Designing a nanobody against bacterial RimP

How can a nanobody's loops hold a surface where greasy side chains, polar backbone and charges of both signs lie close together? Covering the greasy parts is favorable, but any polar group buried along the way needs a new partner. That is the problem posed by this site on a bacterial protein containing the C-terminal domain of ribosome maturation factor RimP. All structures and changes in binding here come from prediction, not measurement.

Target sequence: MAAIGTGRGPAPQEIKSFVGRKVRLELSPGSPLGDSLVGTLVGTIDAADGLVAVLEPEGRPGARVSCHYHYIRAIRPL

Starting nanobody: QVQLVESGGGSVQAGGSLRLSCAASGKIDSAFTIGWFRQAPGKEREGVAALRLGDGSTYYADSVKGRFTVSLDNAKNTVYLQMNSLKPEDTALYYCAADRFIGPIILNRRLFFYWGQGTQVTVSA

Predicted starting complex, target first:
Amino acid sequence: MAAIGTGRGPAPQEIKSFVGRKVRLELSPGSPLGDSLVGTLVGTIDAADGLVAVLEPEGRPGARVSCHYHYIRAIRPL
Amino acid sequence: QVQLVESGGGSVQAGGSLRLSCAASGKIDSAFTIGWFRQAPGKEREGVAALRLGDGSTYYADSVKGRFTVSLDNAKNTVYLQMNSLKPEDTALYYCAADRFIGPIILNRRLFFYWGQGTQVTVSA
């Protein structure tokens, strides 16, 4: 593991491969939602400064969380 | 469930000021971002400014930087859009919208699920 937390965050292509799946994201320190987030990856957006993952959080149908990929340290299927 | 209600719209001459309010109710947390969008007739809804509740991070479209300011009143769960030096091209229906962002705020309407009803701002020459 590289030093400050994300030494090896998932590449955009890896994140895209989880679209449609329930996942757990491990998040960068200081995240307003804590160190992890569970939800369904409903899609991604290619933004000017990188990929944005769009999730529907577990237990909150219709809600969204948009997370820029630099803040994702790991993504795991559930 | 989050509900958003805008108010404060009206008519003003160019160079004038207006303050819009967005009152939020329901389940709101520190990841929530309140964004302001506007839509002129025949145009797409575009992002104007936003504020994330938990850390106060802000974003402004280039067309409004230096003229518009967003602020938060935590006691009332209300975000304000202070609009100064208004121009006729600021005429639009203004909406507040909300959702959660981790990382940079991106004012793309497709990233916001919760929307208010809109409040009209008209700026005459």

Residues are numbered sequentially along each chain, not by an antibody scheme. Mutations are always in the nanobody, and each variant is compared with the parent sequence, the best design up to that point.

1. Problem: What does A31->R + D99->E + Y114->I do to the starting design? Solution: The modelled interaction gets much weaker. In the parent, CDR1's A31 rests against target P32 and L33, while in CDR3, D99 meets target R64 and Y114 grazes target A63. Arginine may be too large for the alanine's place, but the variant cannot be positioned reliably, so the cause is uncertain.

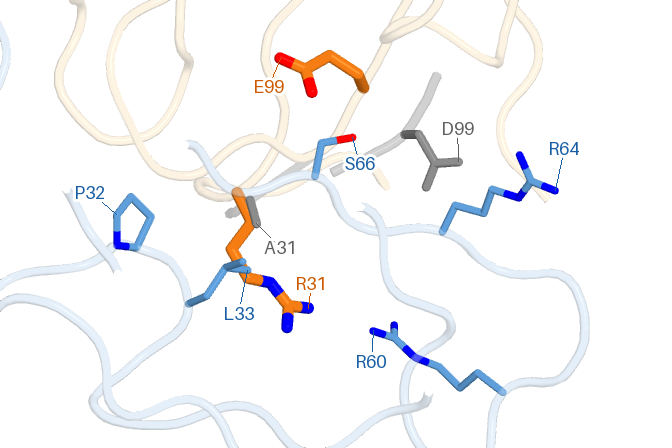
A31->R and D99->E near target P32, L33 and R64, with old side chains gray, new ones orange and target residues blue. Here and below, any dashes link polar atoms that lie close in one sampled model; the text follows the consensus of the predictions, so the two can differ.

2. Problem: How does CDR3 respond to D99->E + G103->E + F113->I? Solution: Predicted binding weakens. The parent's D99 and F113 both touch target R64, and G103 brushes target Y71. Glutamate might crowd the space beside the glycine, though with no dependable model, no single mutation can be blamed.

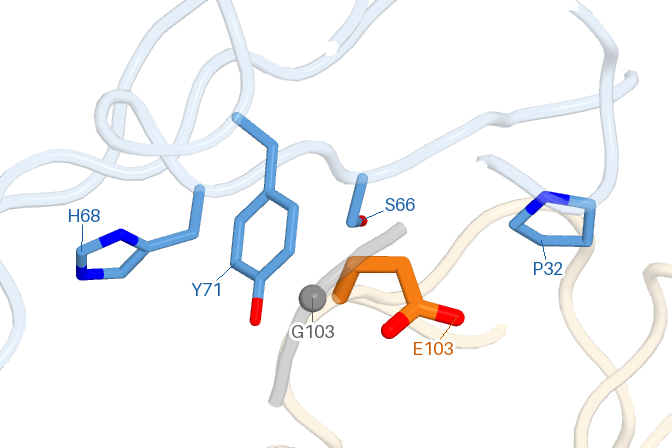
G103->E, overlaid on the parent's pose, near target H68 and Y71.

3. Problem: What follows from I102->V alone? Solution: The modelled interaction gets weaker. I102 nestles among target L27, L33, V65, C67 and Y71, while its backbone hydrogen-bonds to target S66 and H68. Valine's placement is uncertain, but being a carbon shorter, it probably fills this hydrophobic pocket less well.

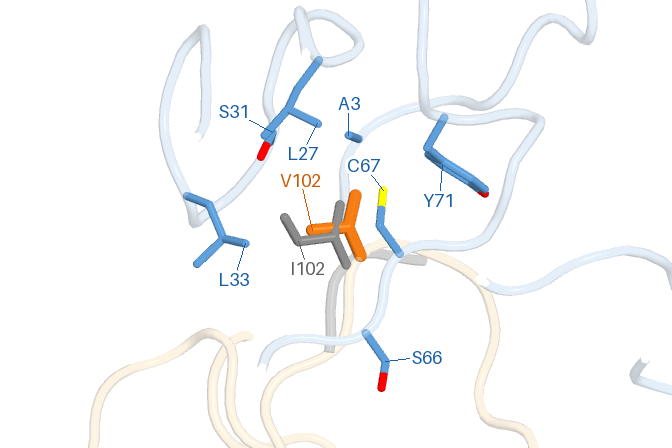
I102->V among target L27, L33, C67 and Y71.

4. Problem: What about I102->R + G103->F? Solution: The computed interaction is far weaker, and no trustworthy arrangement emerges. Arginine would bring a charge into the target's greasy pocket, and phenylalanine adds a ring where glycine only skims target Y71. Either could disrupt the loop.

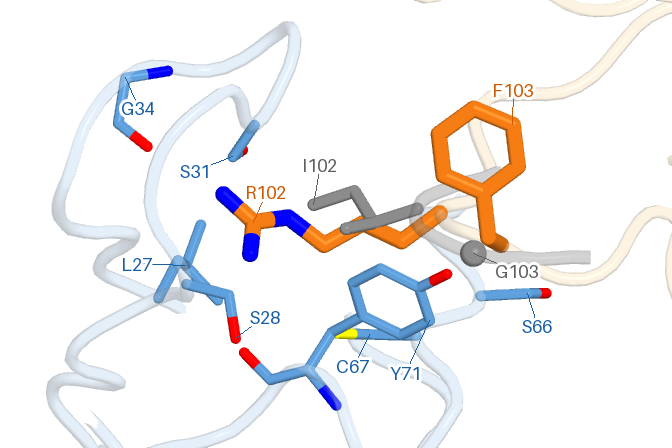
I102->R and G103->F, overlaid on the parent's pose, near target L27, C67 and Y71.

5. Problem: How does S30->N + R100->F + I102->D fare? Solution: Modelled binding becomes much weaker. In the parent, S30 grazes target P32, and R100 lies against target V65, close to the positive R60. The new contacts are unresolved, but burying aspartate in the pocket that holds I102 is a plausible cost.

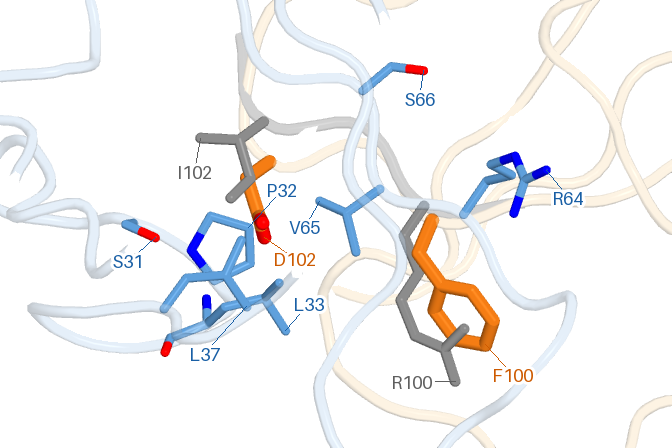
I102->D and R100->F, overlaid on the parent's pose, near target L33, L37 and V65.

6. Problem: What is the effect of L111->F in CDR3? Solution: The predicted interaction weakens sharply. L111 leans on I45 in a target strand, and the variant has no well-defined position. Both side chains are hydrophobic, so the likely trouble is the size or flat shape of the ring.

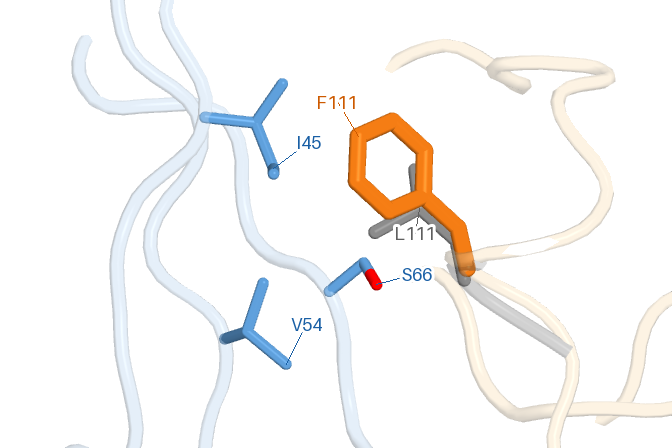
L111->F, overlaid on the parent's pose, near target I45 and V54.

7. Problem: And the opposite exchange elsewhere in CDR3, F101->L? Solution: This gives a weaker modelled interaction. F101 lies over target S66, while leucine cannot be placed with confidence. Its branched shape may suit that surface less well, but the contacts do not settle the matter.

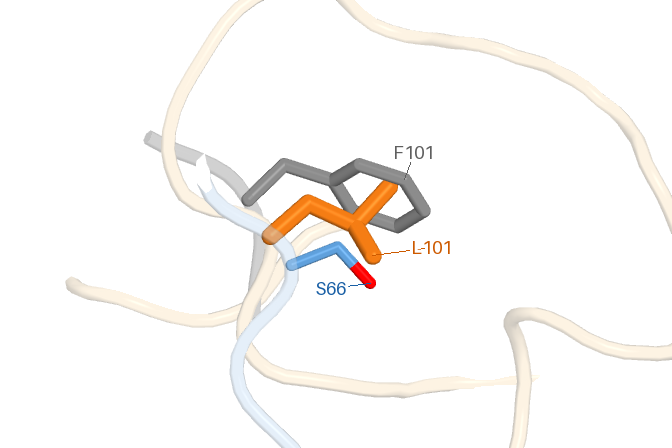
F101->L, overlaid on the parent's pose, beside target S66.

8. Problem: What does the charge reversal R100->E do? Solution: The modelled interaction gets much stronger. R100 holds a positive charge near target R60, whereas E100 forms a salt bridge with it, keeping the contact with target V65 and the backbone hydrogen bond to target S66. Turning repulsion into attraction probably explains the gain. Elsewhere, F113 gains target V54, while D99 loses target R64 and I102 loses target V65. This variant becomes the parent sequence.

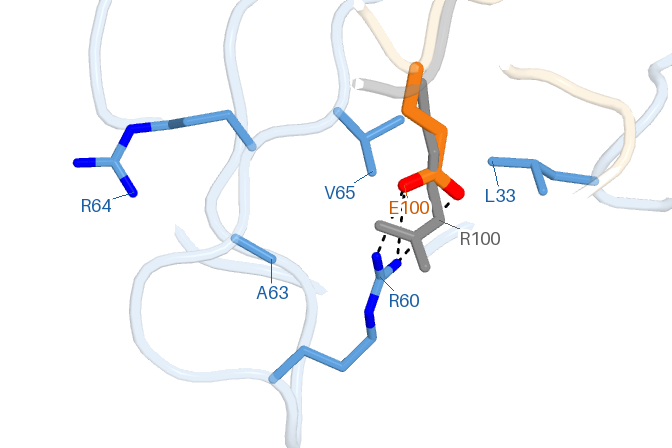
R100->E beside target R60, R64 and V65.

9. Problem: Where does E100->N + I106->W + F113->I lead? Solution: To a far weaker computed interaction. Neutral asparagine cannot keep the salt bridge to target R60. The variant also enlarges I106, which grazes target D49 and H68, and removes the ring touching target V54 and R64. Without a reliable structure, these effects cannot be separated.

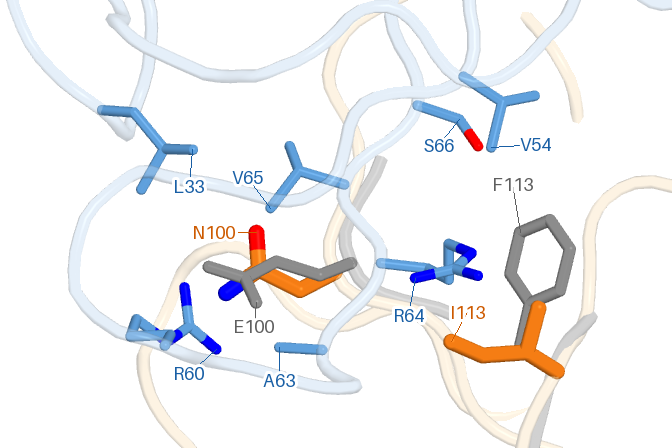
E100->N and F113->I, overlaid on the parent's pose, near target V54, R60 and R64.

10. Problem: How does F101->W + F113->R + Y114->K compare? Solution: Predicted binding is much weaker, and the complex is poorly defined. Tryptophan adds bulk where F101 meets target V52 and S66. F113 and Y114 both lie by target R64, so their positive replacements may be repelled.

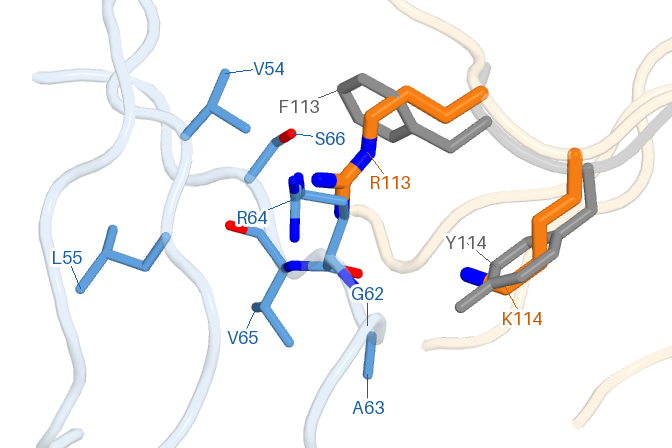
F113->R and Y114->K, overlaid on the parent's pose, near target V54, A63 and R64.

11. Problem: What comes of D29->N + S30->A + D99->L, spanning CDR1 and CDR3? Solution: The modelled interaction gets stronger. Before and after, these positions only brush target L33, P32 and S66, respectively, although F101 gains a contact with target C67. Less polar side chains may be easier to hold at the interface's rim, but the contacts explain little. All three mutations enter the parent sequence.

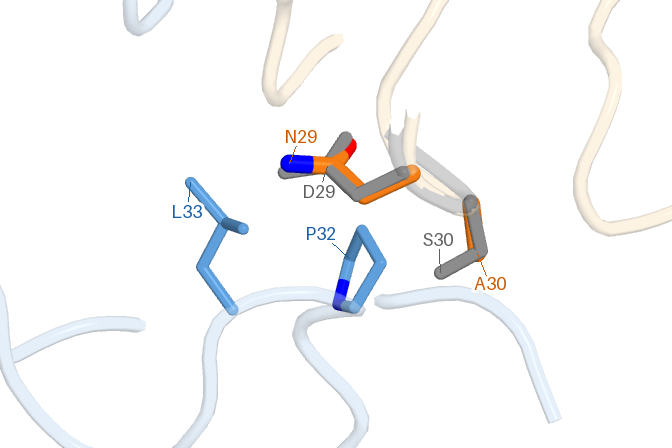
D29->N and S30->A near target P32 and L33.

12. Problem: What happens with F101->N + G103->W + N108->I? Solution: The computed interaction gets far weaker, with no dependable placement. Asparagine would cover less of target V52, S66, C67 and H68 than F101 does, and tryptophan may not fit beside target H68 and Y71. N108 only skims target A47, and its share is unknown.

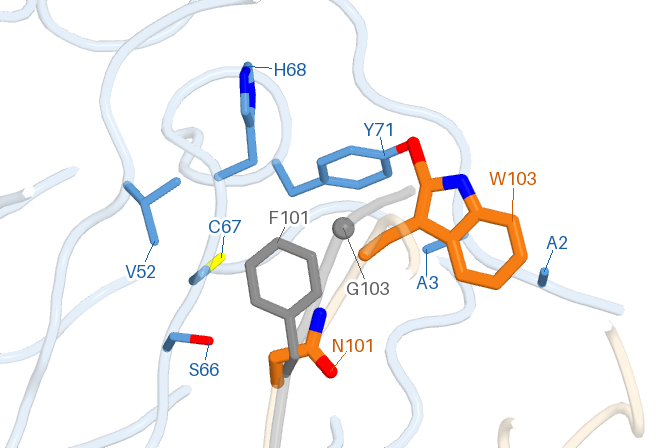
G103->W and F101->N near target V52, S66, H68 and Y71.

13. Problem: What does E100->R + I102->V + L111->I bring? Solution: A much weaker modelled interaction. The salt bridge gives way to a positive charge facing target R60 again. V102 keeps its backbone hydrogen bonds but loses target L27 and picks up P32, while I111 still touches target I45 and V52. The earlier single mutations suggest that both the arginine and the valine contribute.

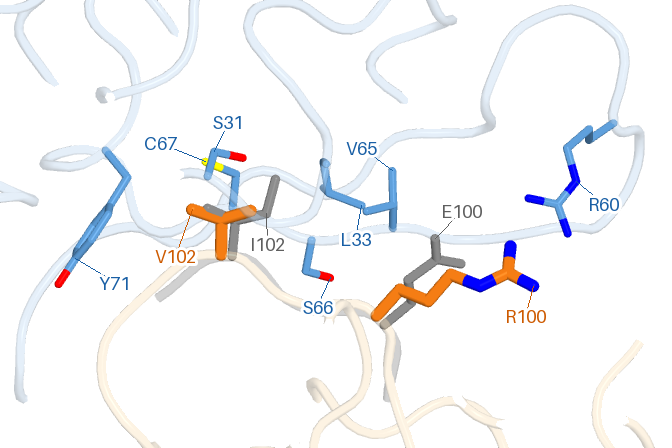
I102->V and E100->R near target L33, R60, C67 and Y71.

14. Problem: How does the loop take G103->D + F113->P? Solution: Predicted binding weakens greatly, and the variant's position is unclear. Aspartate adds a charge where glycine brushes target H68 and Y71. Proline replaces the ring against target R64 and restricts the backbone, so either mutation might distort CDR3.

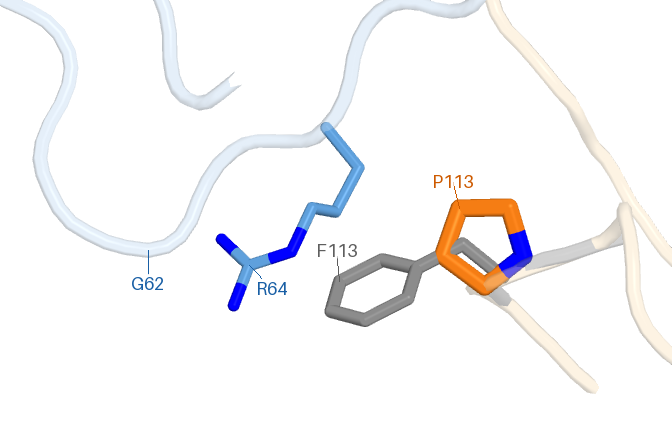
F113->P, overlaid on the parent's pose, near target G62 and R64.

15. Problem: What is the result of A31->M + E100->Y? Solution: The modelled interaction ends up far weaker. Tyrosine has no negative charge to offer target R60, and methionine needs more room than alanine against target P32 and L33. No reliable structure shows which matters more.

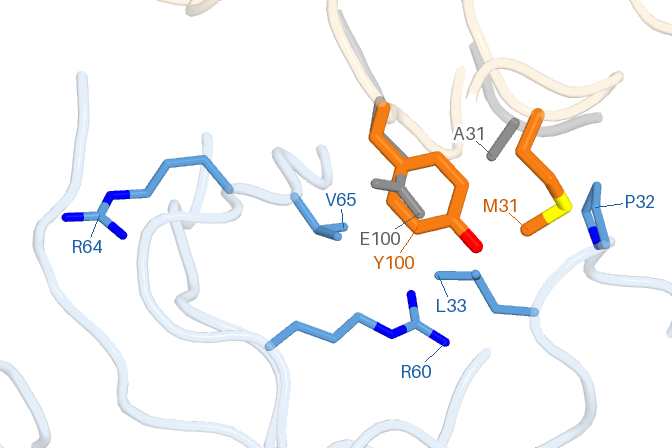
E100->Y and A31->M near target P32, L33 and R60.

16. Problem: And A31->R + E100->S, at the same positions? Solution: Again the computed interaction is much weaker and the placement uncertain. Serine is short and neutral, so it forfeits the salt bridge to target R60. That loss alone might suffice, leaving open the cost of arginine beside target P32 and L33.

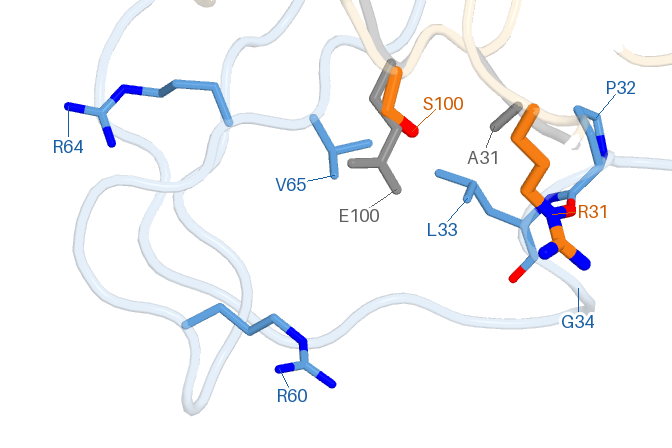
E100->S and A31->R near target P32, L33 and R60.

17. Problem: What does I28->L + S57->G + F101->M, one mutation in each CDR, do? Solution: The modelled interaction strengthens. Positions 28 and 57 make no lasting contact with the target in either design. M101 keeps target V52, S66 and H68 but loses C67, and I106 now rests on target A47. Flexible methionine may follow the strand surface well, though it is not tested alone. All three mutations are carried forward.

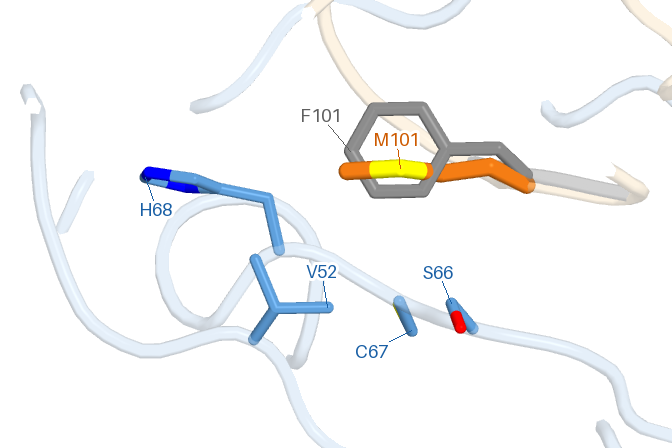
F101->M beside target V52, S66, C67 and H68.

18. Problem: How does N108->D + F113->V turn out? Solution: Predicted binding gets stronger. D108 grazes target A47, where N108 has no consistent contact, and V113 keeps target R64 but gives up V54. Meanwhile R110 settles against target I45 and hydrogen-bonds to the backbone of target D46. A small shift in CDR3 may be responsible, but neither mutation can take sole credit. This is the new parent sequence.

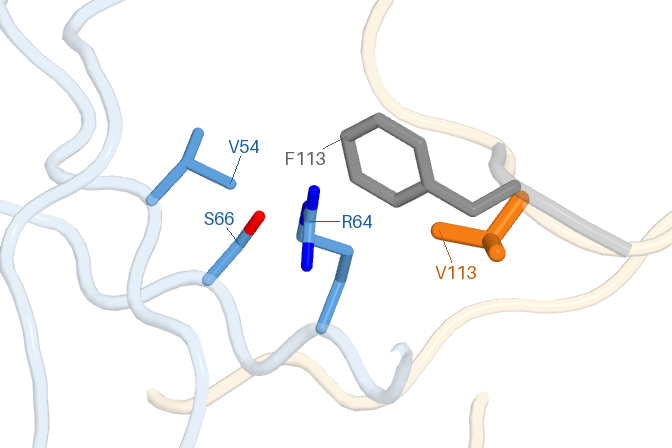
F113->V near target V54, R64 and S66.

19. Problem: What follows from I102->L + G103->N? Solution: The modelled interaction gets much weaker. L102 keeps the backbone hydrogen bonds but trades target L33 for S31, and N103 presses on target H68, which glycine only brushes. Leucine's different branching may fit the pocket poorly, or the loop may need glycine's flexibility.

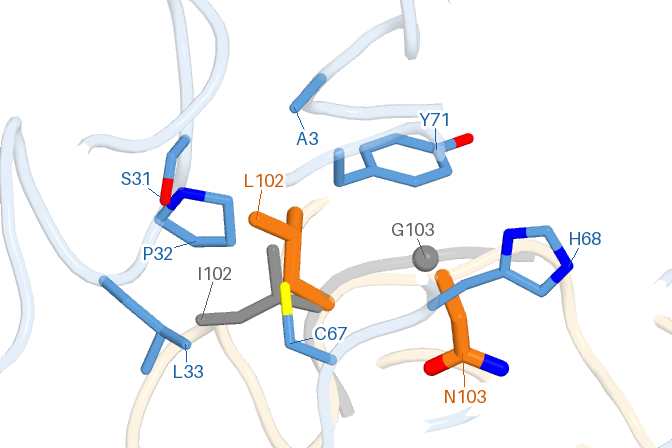
I102->L and G103->N near target S31, L33, H68 and Y71.

The best design overall is variant 18. Its interface is modelled with confidence, and its predicted binding is far stronger than that of the starting nanobody.

Final nanobody: QVQLVESGGGSVQAGGSLRLSCAASGKLNAAFTIGWFRQAPGKEREGVAALRLGDGGTYYADSVKGRFTVSLDNAKNTVYLQMNSLKPEDTALYYCAALEMIGPIILDRRLFVYWGQGTQVTVSA

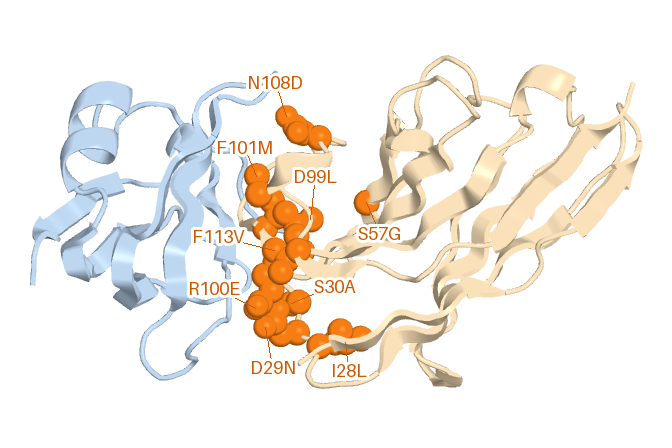
The final complex, with the target pale blue, the nanobody pale orange and side chains that differ from the start as orange spheres.

What does this target want from a binder? The predictions favor a CDR3 that runs along the target's strand, with backbone hydrogen bonds from positions 100 and 102 to target S66 and H68. The clearest side-chain preferences are glutamate at 100, paired with target R60, and isoleucine at 102, among target L27, P32, L33, C67 and Y71.

Around that core, the models favor hydrophobic side chains of particular shapes. Methionine or phenylalanine suits 101, over target V52 and S66, and leucine suits 111, against target I45 and V52. The nanobody's P104, I106, R110 and V113 extend the contact to target Y71, A47, I45 and R64, respectively. Small residues at 31 and 103 look safest, although their replacements appear only in combinations.

The predictions argue against losing the negative charge at 100, adding positive charges near target R60 and R64, or putting any charge into the hydrophobic pocket. Even conservative mutations deserve caution, since valine at 102, leucine at 101 and phenylalanine at 111 each weaken the modelled interaction on their own.